# Reshaping an antibody interface against D-mannonate dehydratase

Our target came from D-mannonate dehydratase of Clostridium beijerinckii: MCNLYVRKIITAITVSDYKTITVYKSKLTDEEKKLINEIASEYRKTITFAFMKDIIFNTNKTILIIE

Our starting binder was an antibody Fv: VH: QVQLVQSGAEVKKPGASVKVSCKASGYLFTYFAIHWVRQAPGQGLEWMGYIRLDDGKAEYNQKFKDRVTMTRDTSTSTVYMELSSLRSEDTAVYYCARSVTIPDLSGYWGQGTLVTVSS VL: DVVMTQSPLSLPVTLGQPASISCRSSQSLLDSNGYNFFHWFQQRPGQSPRRLIYKTSKQFSGVPDRFSGSGSGTDFTLKISRVEAEDVGVYYCSQSLDNPVTFGGGTKVEIK

This is the structural model for those sequences.
């Protein structure tokens, strides 16, 4: 079963020009992150993972910045 | 790095079938699709279809309907293209190509498999 | 089927000079999201095709910056700013908006 966040991020890298995607940390595995970085590299893009707490929802989140 | 390694060259008689394999390196194989494109000697490129690797569903060029079947084996990260009722005009190099956005044909290509159909 | 028409079919060029290849589709390749389903590929002698350009104008990793793409809708152009010997080969445009995926007839680039 494919992870819908991973699909959304791949689309943002390859087709859409979205610059950020918010993912809660528990939703991405290390293998999925590695795949995302490899695909981004193929498309001459860099992924920055910014880990922070969402103060409004009192939970941890990861923001992927796609440049 | 990503590699698509295809099976070796084949010589077939008219009326026979051929099954070409394409093994994809890497992980998370099911996030991709594989396209098949052929090139007759001295000619351009002709798209045959693609197969989604998450569910194994394929979409074919109408020209090849009833003669082409694409399948995948997720345990070996391998895709197969079978072309039946071969004719001399099916003589070509057959390429597999990986994509992540269906139907986008902007992925890595295999090395090609020459299939020669002659009496 | 979407017809992809390339010109020229043969393009002899002088090393270090620019080269330009045109491709026209029989229908618009722009989808409702602003994405052109249009691609360029290079096939060097004796090799498989390789990807050059996605989204009309963006180079893939490993593609030299001298390759650039432009266009939208039905008219697309590939340019090589300064041709090098390794650029010899056949260049194909392709659309993937409509089934079947179709390719242009190719443009053979050669050094004169």
């Amino acid at each position: 079963m494919c992870n819908l966040y991973v699909r959304k991020i791949i689309t943002a890298i390859t087709v859409s020009d979205y610059k950020t995607i918010t993912v809660y940390k528990s939703k991405l595995t290390d293998e999925e992150k590695k795949l995302i970085n490899e695909i981004a590299s193929e498309y001459r893009k860099t992924i920055t993972f910014a880990f922070m707490k969402d103060i409004i929802f009192n939970t941890n989140k990861t923001i992927l910045i796609i440049e | 790095q990503v590699q698509l390694v295809q099976s070796g060259a084949e010589v077939k008689k008219p009326g026979a079938s051929v099954k070409v394999s394409c093994k994809a390196s890497g992980y998370l194989f099911t996030y991709f699709a594989i396209h098949w494109v052929r090139q007759a000697p001295g000619q351009g490129l002709e798209w045959m279809g693609y197969i989604r690797l998450d569910d194994g569903k394929a979409e074919y060029n109408q020209k090849f309907k009833d003669r082409v079947t694409m399948t995948r084996d997720t345990s070996t990260s391998t895709v197969y293209m079978e072309l039946s009722s071969l004719r001399s005009e099916d003589t070509a190099v057959y390429y597999c190509a990986r994509s992540v956005t269906i139907p986008d044909l902007s992925g890595y290509w295999g090395q090609g498999t020459l299939v020669t159909v002659s009496s | 089927d979407v017809v992809m028409t390339q010109s020229p079919l043969s393009l002899p060029v002088t090393l270090g000079q620019p080269a330009s290849i045109s491709c026209r589709s029989s229908q618009s390749l722009l989808d409702s999201n602003g994405y052109n389903f249009f691609h360029w590929f290079q096939q060097r002698p004796g090799q498989s095709p390789r990807r050059l350009i996605y989204k009309t104008s963006k180079q893939f990793s490993g593609v030299p910056d001298r390759f650039s793409g432009s266009g939208s809708g039905t008219d697309f152009t590939l340019k090589i700013s300064r041709v090098e010997a390794e650029d010899v080969g056949v260049y194909y445009c392709s659309q993937s908006l409509d089934n079947p995926v179709t390719f242009g007839g190719g443009t053979k680039v050669e050094i004169k």

Let's look first at the site. It was mostly helical, with V6, R7, I10, T14 and V15 along one stretch and L35, I39, E42 and Y43 along another, flanked by the charged loop residues D17 and R44. Target residues carry no prefix, while H: and L: mark the antibody's heavy and light chains, each numbered sequentially. Every structure and binding outcome you'll meet was predicted by a model rather than measured.

At the start, the heavy chain covered the hydrophobic side chains V6, I10, L35 and I39. The light chain met V15 and Y43 and formed salt bridges with D17, E42 and R44. A script chose the swaps, and each mutant was built on and compared with the best design so far, which I'll call the working design.

## H:L28G/H:Y31R/H:Y108L

With H:L28G/H:Y31R/H:Y108L, predicted binding was sharply reduced. H:L28 had rested against E32 and L35, H:Y31 against C2, V6, R7 and L35, and H:Y108 against E42. The mutant could not be placed reliably, so we can only infer that it gave up useful packing and brought an unwelcome positive charge near R7. We kept the starting design.

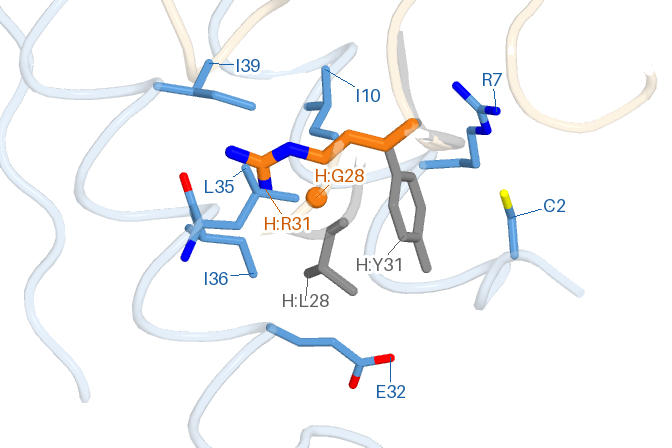
H:Y31R and H:L28G are laid onto the earlier pose near R7, E32 and L35, with old side chains gray, new ones orange and target residues blue. Only one of the repeated predictions is pictured each time, with dashes for its possible hydrogen bonds; the text counts only contacts that most of the models share.

## H:V100P/L:K58R/L:Q59L

Predicted affinity increased with H:V100P/L:K58R/L:Q59L. In CDR-H3, valine had touched I10 and I39, whereas proline lay against I39 and Y43. In CDR-L2, L:K58 had lacked a steady partner, but arginine hydrogen-bonded to the backbone of V15 and S16 and paired with D17, despite the nearby positive K45. Its broad guanidinium group suits such a cluster of acceptors. L:L59 also settled against R44, which glutamine had only grazed. Any of these could have helped, and all three entered the working design.

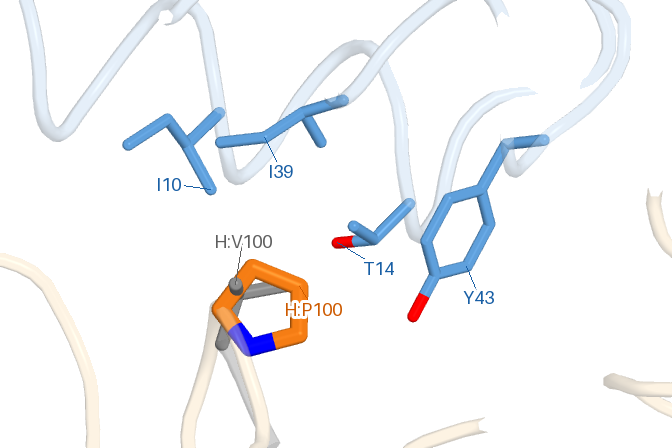
H:V100P is shown with target I10, T14, I39 and Y43.

## H:R98T/H:D104N/L:L59Y

H:R98T/H:D104N/L:L59Y sent computed binding far down. H:R98 had formed a salt bridge with E42, L:L59 had leaned on R44, and H:D104 had made no consistent contact. No trustworthy complex emerged. Removing two charges may have altered CDR-H3, or tyrosine may have suited R44 less well.

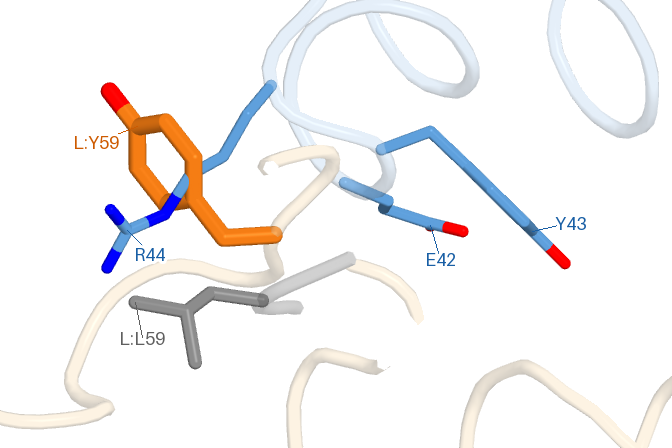
L:L59Y is superimposed on the earlier pose beside E42, Y43 and R44.

## H:L28D/H:Y31F/L:F60H

For H:L28D/H:Y31F/L:F60H, predicted affinity decreased steeply. The mutant's placement was uncertain, but the old contacts offered clues. Aspartate put a negative charge where leucine had touched E31 and E32. Phenylalanine lacked the hydroxyl that probably linked H:Y31 to the N3 backbone, and histidine offered E42 and Y43 a more polar ring than L:F60 had.

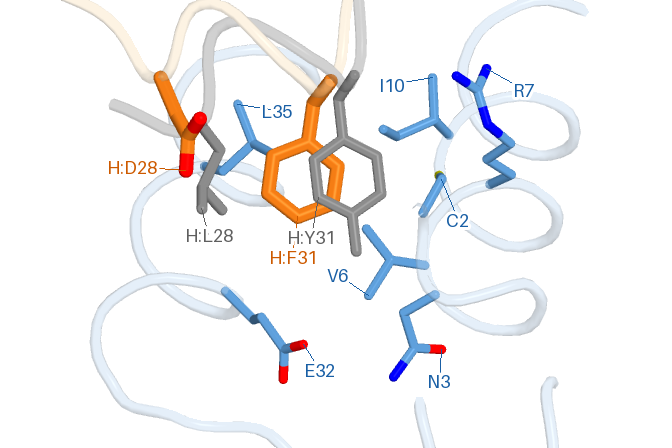
H:Y31F and H:L28D appear with N3, V6, R7, E32 and L35.

## H:Y31N/L:Y35W/L:R58Y

The mutant H:Y31N/L:Y35W/L:R58Y showed greatly reduced predicted binding, and its orientation was unresolved. It lost the ring that had covered V6 and L35, enlarged the one beside V15 and S16, and gave up arginine's pairing with D17. Each was a plausible cost.

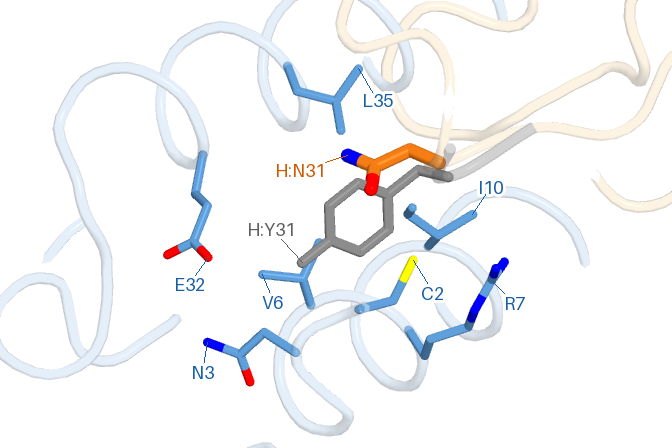
H:Y31N is overlaid on the earlier pose among C2, N3, V6, R7 and L35.

## H:L28W/L:R58Y/L:L59Y

Computed binding went down heavily with H:L28W/L:R58Y/L:L59Y. Large aromatics replaced the leucines beside L35 and R44, as well as the arginine facing D17. Crowding or the missing charge might explain the drop, though there was no dependable structure to check.

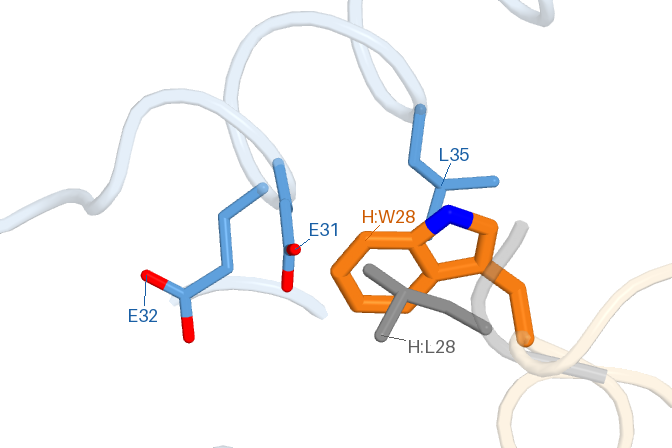
H:L28W is drawn beside E31, E32 and L35.

## H:Y108R/L:R58T

Next came H:Y108R/L:R58T, and predicted affinity decreased markedly. H:Y108 had lain against E42, and offering that glutamate a positive partner did not rescue the pair. Threonine was neutral and probably too short to replace arginine's bonds to V15, S16 and D17, although the new geometry remained unclear.

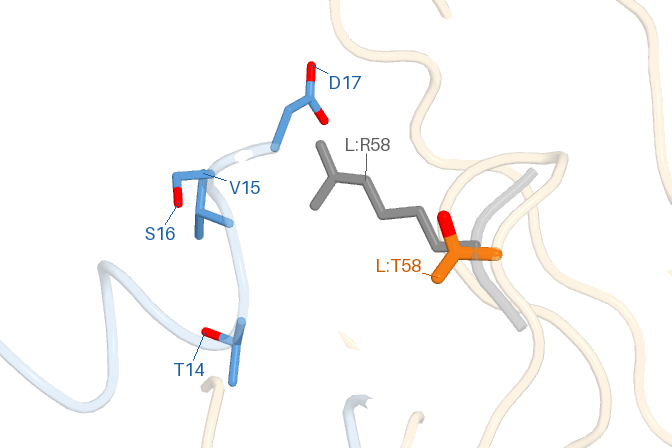
L:R58T appears with T14, V15, S16 and D17.

## L:Y54H/L:L59Y/L:S61K

Predicted binding was reduced with L:Y54H/L:L59Y/L:S61K. Histidine stayed against Y43 but traded the hydrogen bond to that residue's backbone for one to the T14 backbone, while L:K55 lost its own bond there. L:Y59 still touched R44, and L:K61 added contact with S41. The rearranged hydrogen bonds may have cost more than the extra packing returned.

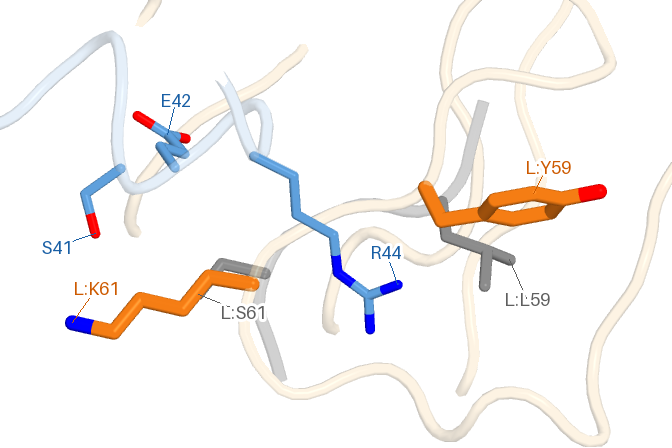
L:S61K and L:L59Y are shown alongside S41, E42 and R44.

## H:D104N/L:R58T/L:L59H

H:D104N/L:R58T/L:L59H brought a large decrease in predicted affinity and left no reliable pose. It removed both the arginine at D17 and the leucine at R44. Every mutant replacing L:R58 had now fared badly, which suggested that it mattered, although other swaps had always come along.

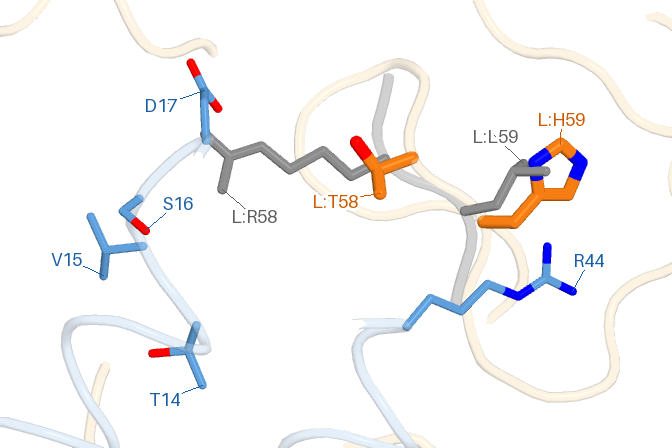
L:R58T and L:L59H are drawn with V15, S16, D17 and R44.

## H:P100T/L:F60M/L:S61P

With H:P100T/L:F60M/L:S61P, computed binding went down a long way. H:P100 and L:F60 had both bordered Y43, and L:S61 had shared a backbone hydrogen bond with E42. Proline has no amide hydrogen to donate, so L:P61 may have broken that link. The modelled complex was too uncertain to confirm it.

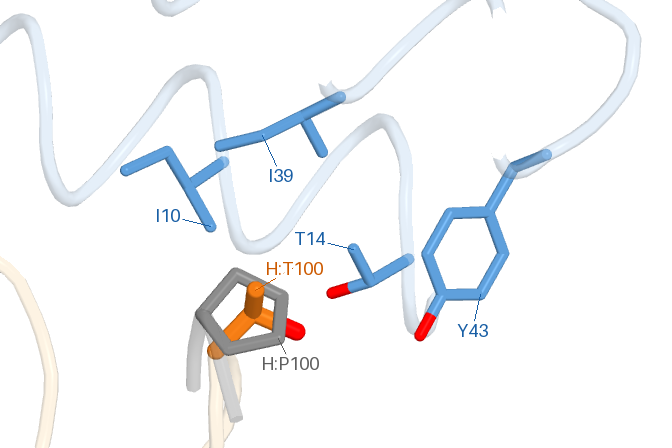
H:P100T is shown among I10, T14, I39 and Y43.

## H:Y27H/H:T101Q/L:S61K

H:Y27H/H:T101Q/L:S61K improved predicted binding. Histidine kept contact with K34 and let go of E31. Glutamine, longer than threonine, stayed against T14 and reached a hydrogen bond with T11. Lysine preserved the backbone bond to E42 while adding packing and a hydrogen bond at S41. Reaching these hydroxyl-bearing residues plausibly helped, though L:S61K had also appeared in a losing mutant. All three swaps joined the working design.

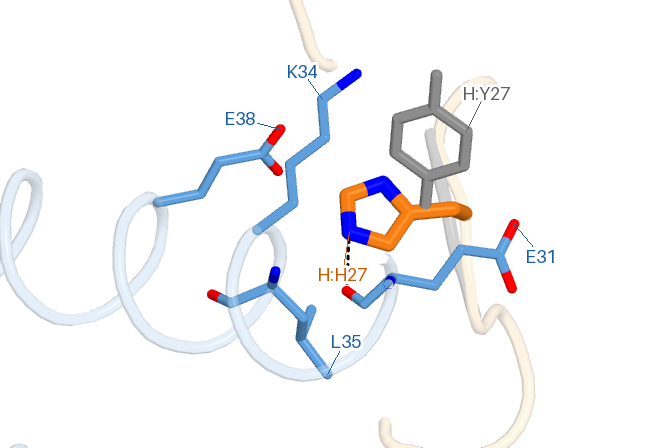
H:Y27H appears near E31, K34, L35 and E38.

## H:T30S/H:R98D

Predicted affinity decreased sharply for H:T30S/H:R98D. H:T30 had only brushed C2 and R7, whereas H:R98 had paired with E42. With no credible pose to inspect, I would suspect the charge reversal, which could have repelled E42 or disturbed the base of CDR-H3.

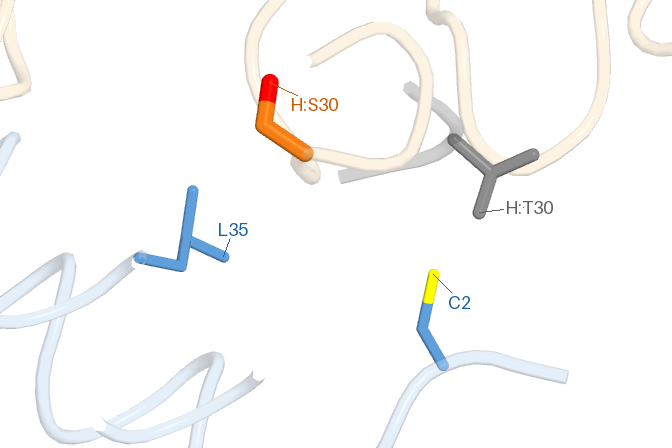
H:T30S is laid onto the earlier pose with C2 and L35.

## H:Q101E/L:L59K/L:F60L

H:Q101E/L:L59K/L:F60L left predicted binding essentially unchanged. Glutamate hydrogen-bonded to T14 instead of T11, lysine only skimmed R44, and leucine retained phenylalanine's contacts with E42 and Y43. The salt bridges from H:R98 to E42 and L:D65 to R44 disappeared, and the contacts did not explain why that cost so little. These swaps were not carried forward.

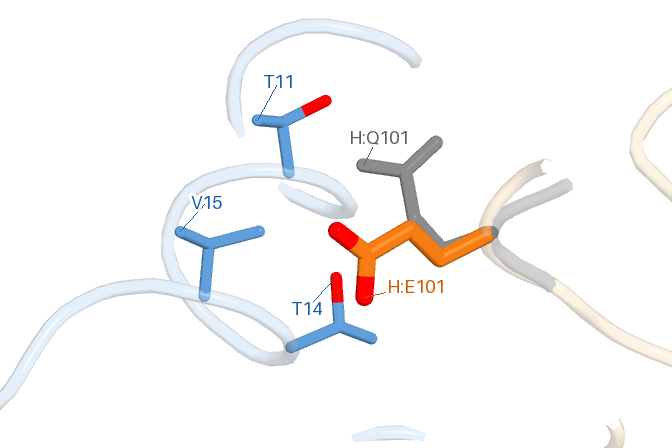
H:Q101E is drawn with T11, T14 and V15.

## L:Y35R/L:Y54L

Computed binding held about level with L:Y35R/L:Y54L. Arginine kept contact with V15 but not S16 or D17, and leucine stayed against Y43 without tyrosine's hydrogen bond. New bonds from H:H27 to E31 and L:R58 to the T14 backbone may have compensated. The working design stayed as it was.

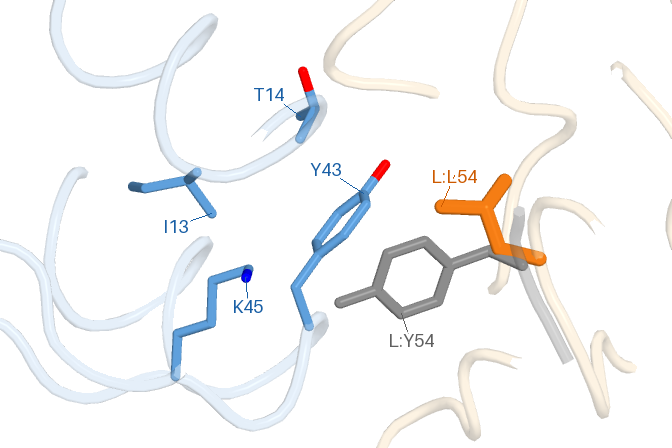
L:Y54L is shown beside I13, T14, Y43 and K45.

## L:F60L/L:V101Y

With L:F60L/L:V101Y, computed binding went up. Leucine still lay against E42 and Y43, and its backbone hydrogen-bonded to R44. Position L:101, in CDR-L3, had no steady target contact before or after. Elsewhere, H:Q101 gained a bond to R7, H:D104 met Y43 and L:F37 met V15, while the H:R98 salt bridge was lost.

Tyrosine may have acted indirectly by shifting neighbouring loops, but neither swap was tested alone. Both went into the working design.

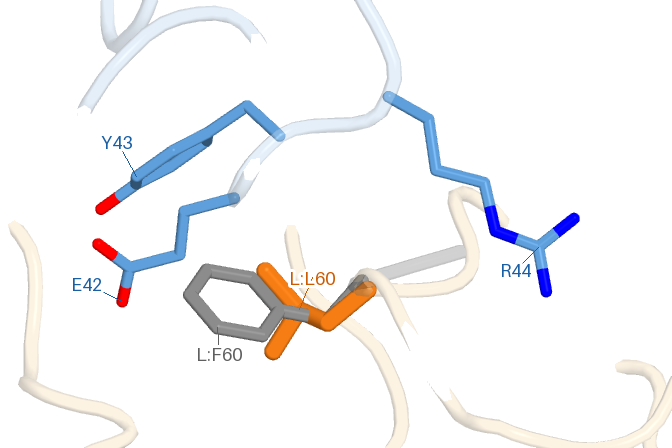
L:F60L appears with E42, Y43 and R44.

## H:H27S/H:Y31W/L:L59V

Predicted affinity decreased with H:H27S/H:Y31W/L:L59V. Serine gained a hydrogen bond to E31. Tryptophan reached I36 but lost the bonds H:Y31 had made to N3, R7 and E32, and valine traded packing against R44 for a backbone bond. H:P100 and H:Q101 lost their bonds to R7 too. The larger ring seemed a poor exchange for that polar network.

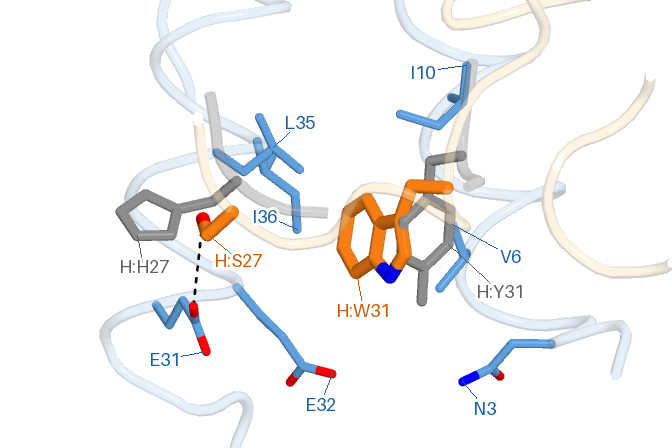
H:Y31W and H:H27S are shown with N3, V6, E31, E32, L35 and I36.

## H:D104Y/L:K61S

H:D104Y/L:K61S reduced predicted binding. Aspartate had touched and hydrogen-bonded to Y43, whereas tyrosine lay against V15. Serine kept the E42 backbone bond but lost S41, and R7 switched from H:P100 and H:Q101 to H:T30 and H:D54. The losses at Y43 or S41 could have been responsible, and neither swap was kept.

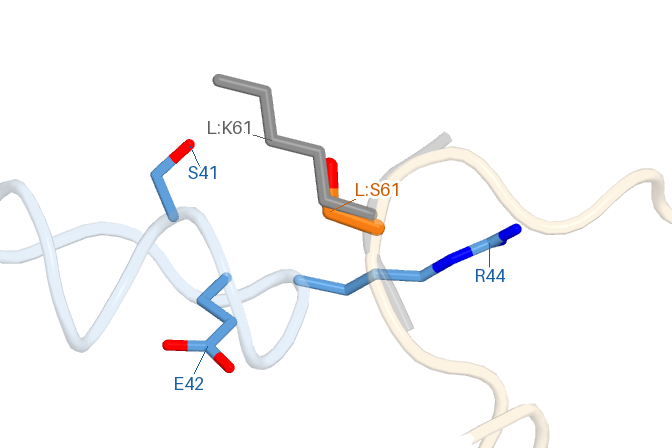
L:K61S is drawn beside S41, E42 and R44.

## The resulting design and what the target favored

The best design carried H:Y27H/H:V100P/H:T101Q and L:K58R/L:Q59L/L:F60L/L:S61K/L:V101Y. Its predicted binding was greatly improved over the start, although the interface was modelled with only moderate confidence.

Its sequence was: VH: QVQLVQSGAEVKKPGASVKVSCKASGHLFTYFAIHWVRQAPGQGLEWMGYIRLDDGKAEYNQKFKDRVTMTRDTSTSTVYMELSSLRSEDTAVYYCARSPQIPDLSGYWGQGTLVTVSS VL: DVVMTQSPLSLPVTLGQPASISCRSSQSLLDSNGYNFFHWFQQRPGQSPRRLIYKTSRLLKGVPDRFSGSGSGTDFTLKISRVEAEDVGVYYCSQSLDNPYTFGGGTKVEIK

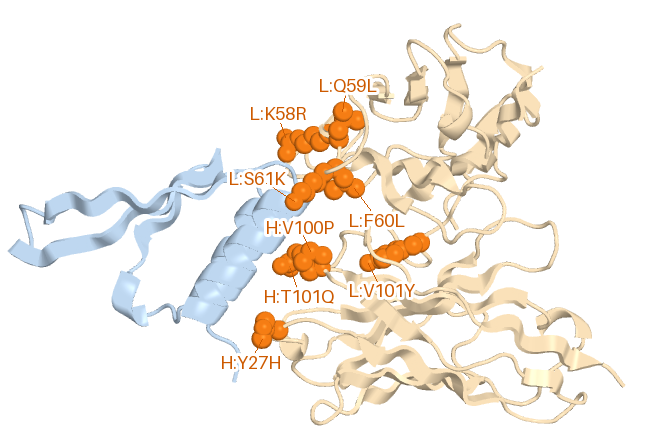
The whole final complex is shown with the target pale blue, the binder pale orange and side chains that differ from the start as orange spheres.

So what should you take away? Swaps always came in groups, so each preference is an inference. Over V6, L35 and I39, the predictions favored hydrophobic cover from H:L28, H:Y31, H:F32 and a compact H:P100. Tyrosine at H:31 combined packing with hydrogen bonding, and every mutant replacing it lost ground. Alongside, they favored polar side chains that reached their partners: H:Q101 for R7 and T11, and H:D104 for Y43.

On the light chain, they favored arginine at L:58 facing D17, leucines at L:59 and L:60 along E42 to R44, and lysine at L:61, reaching S41 while keeping the backbone bond to E42. The tyrosines at L:35 and L:54 were more negotiable.

The predictions argued against glycine, aspartate or tryptophan at H:28, aromatic rings at L:59, neutral replacements for L:R58 and proline at L:61. They also discouraged replacing H:R98, even though its salt bridge proved dispensable. Overall, they favored well-fitted hydrophobic contacts along the helices, bordered by hydrogen bonds, with positive charge facing D17.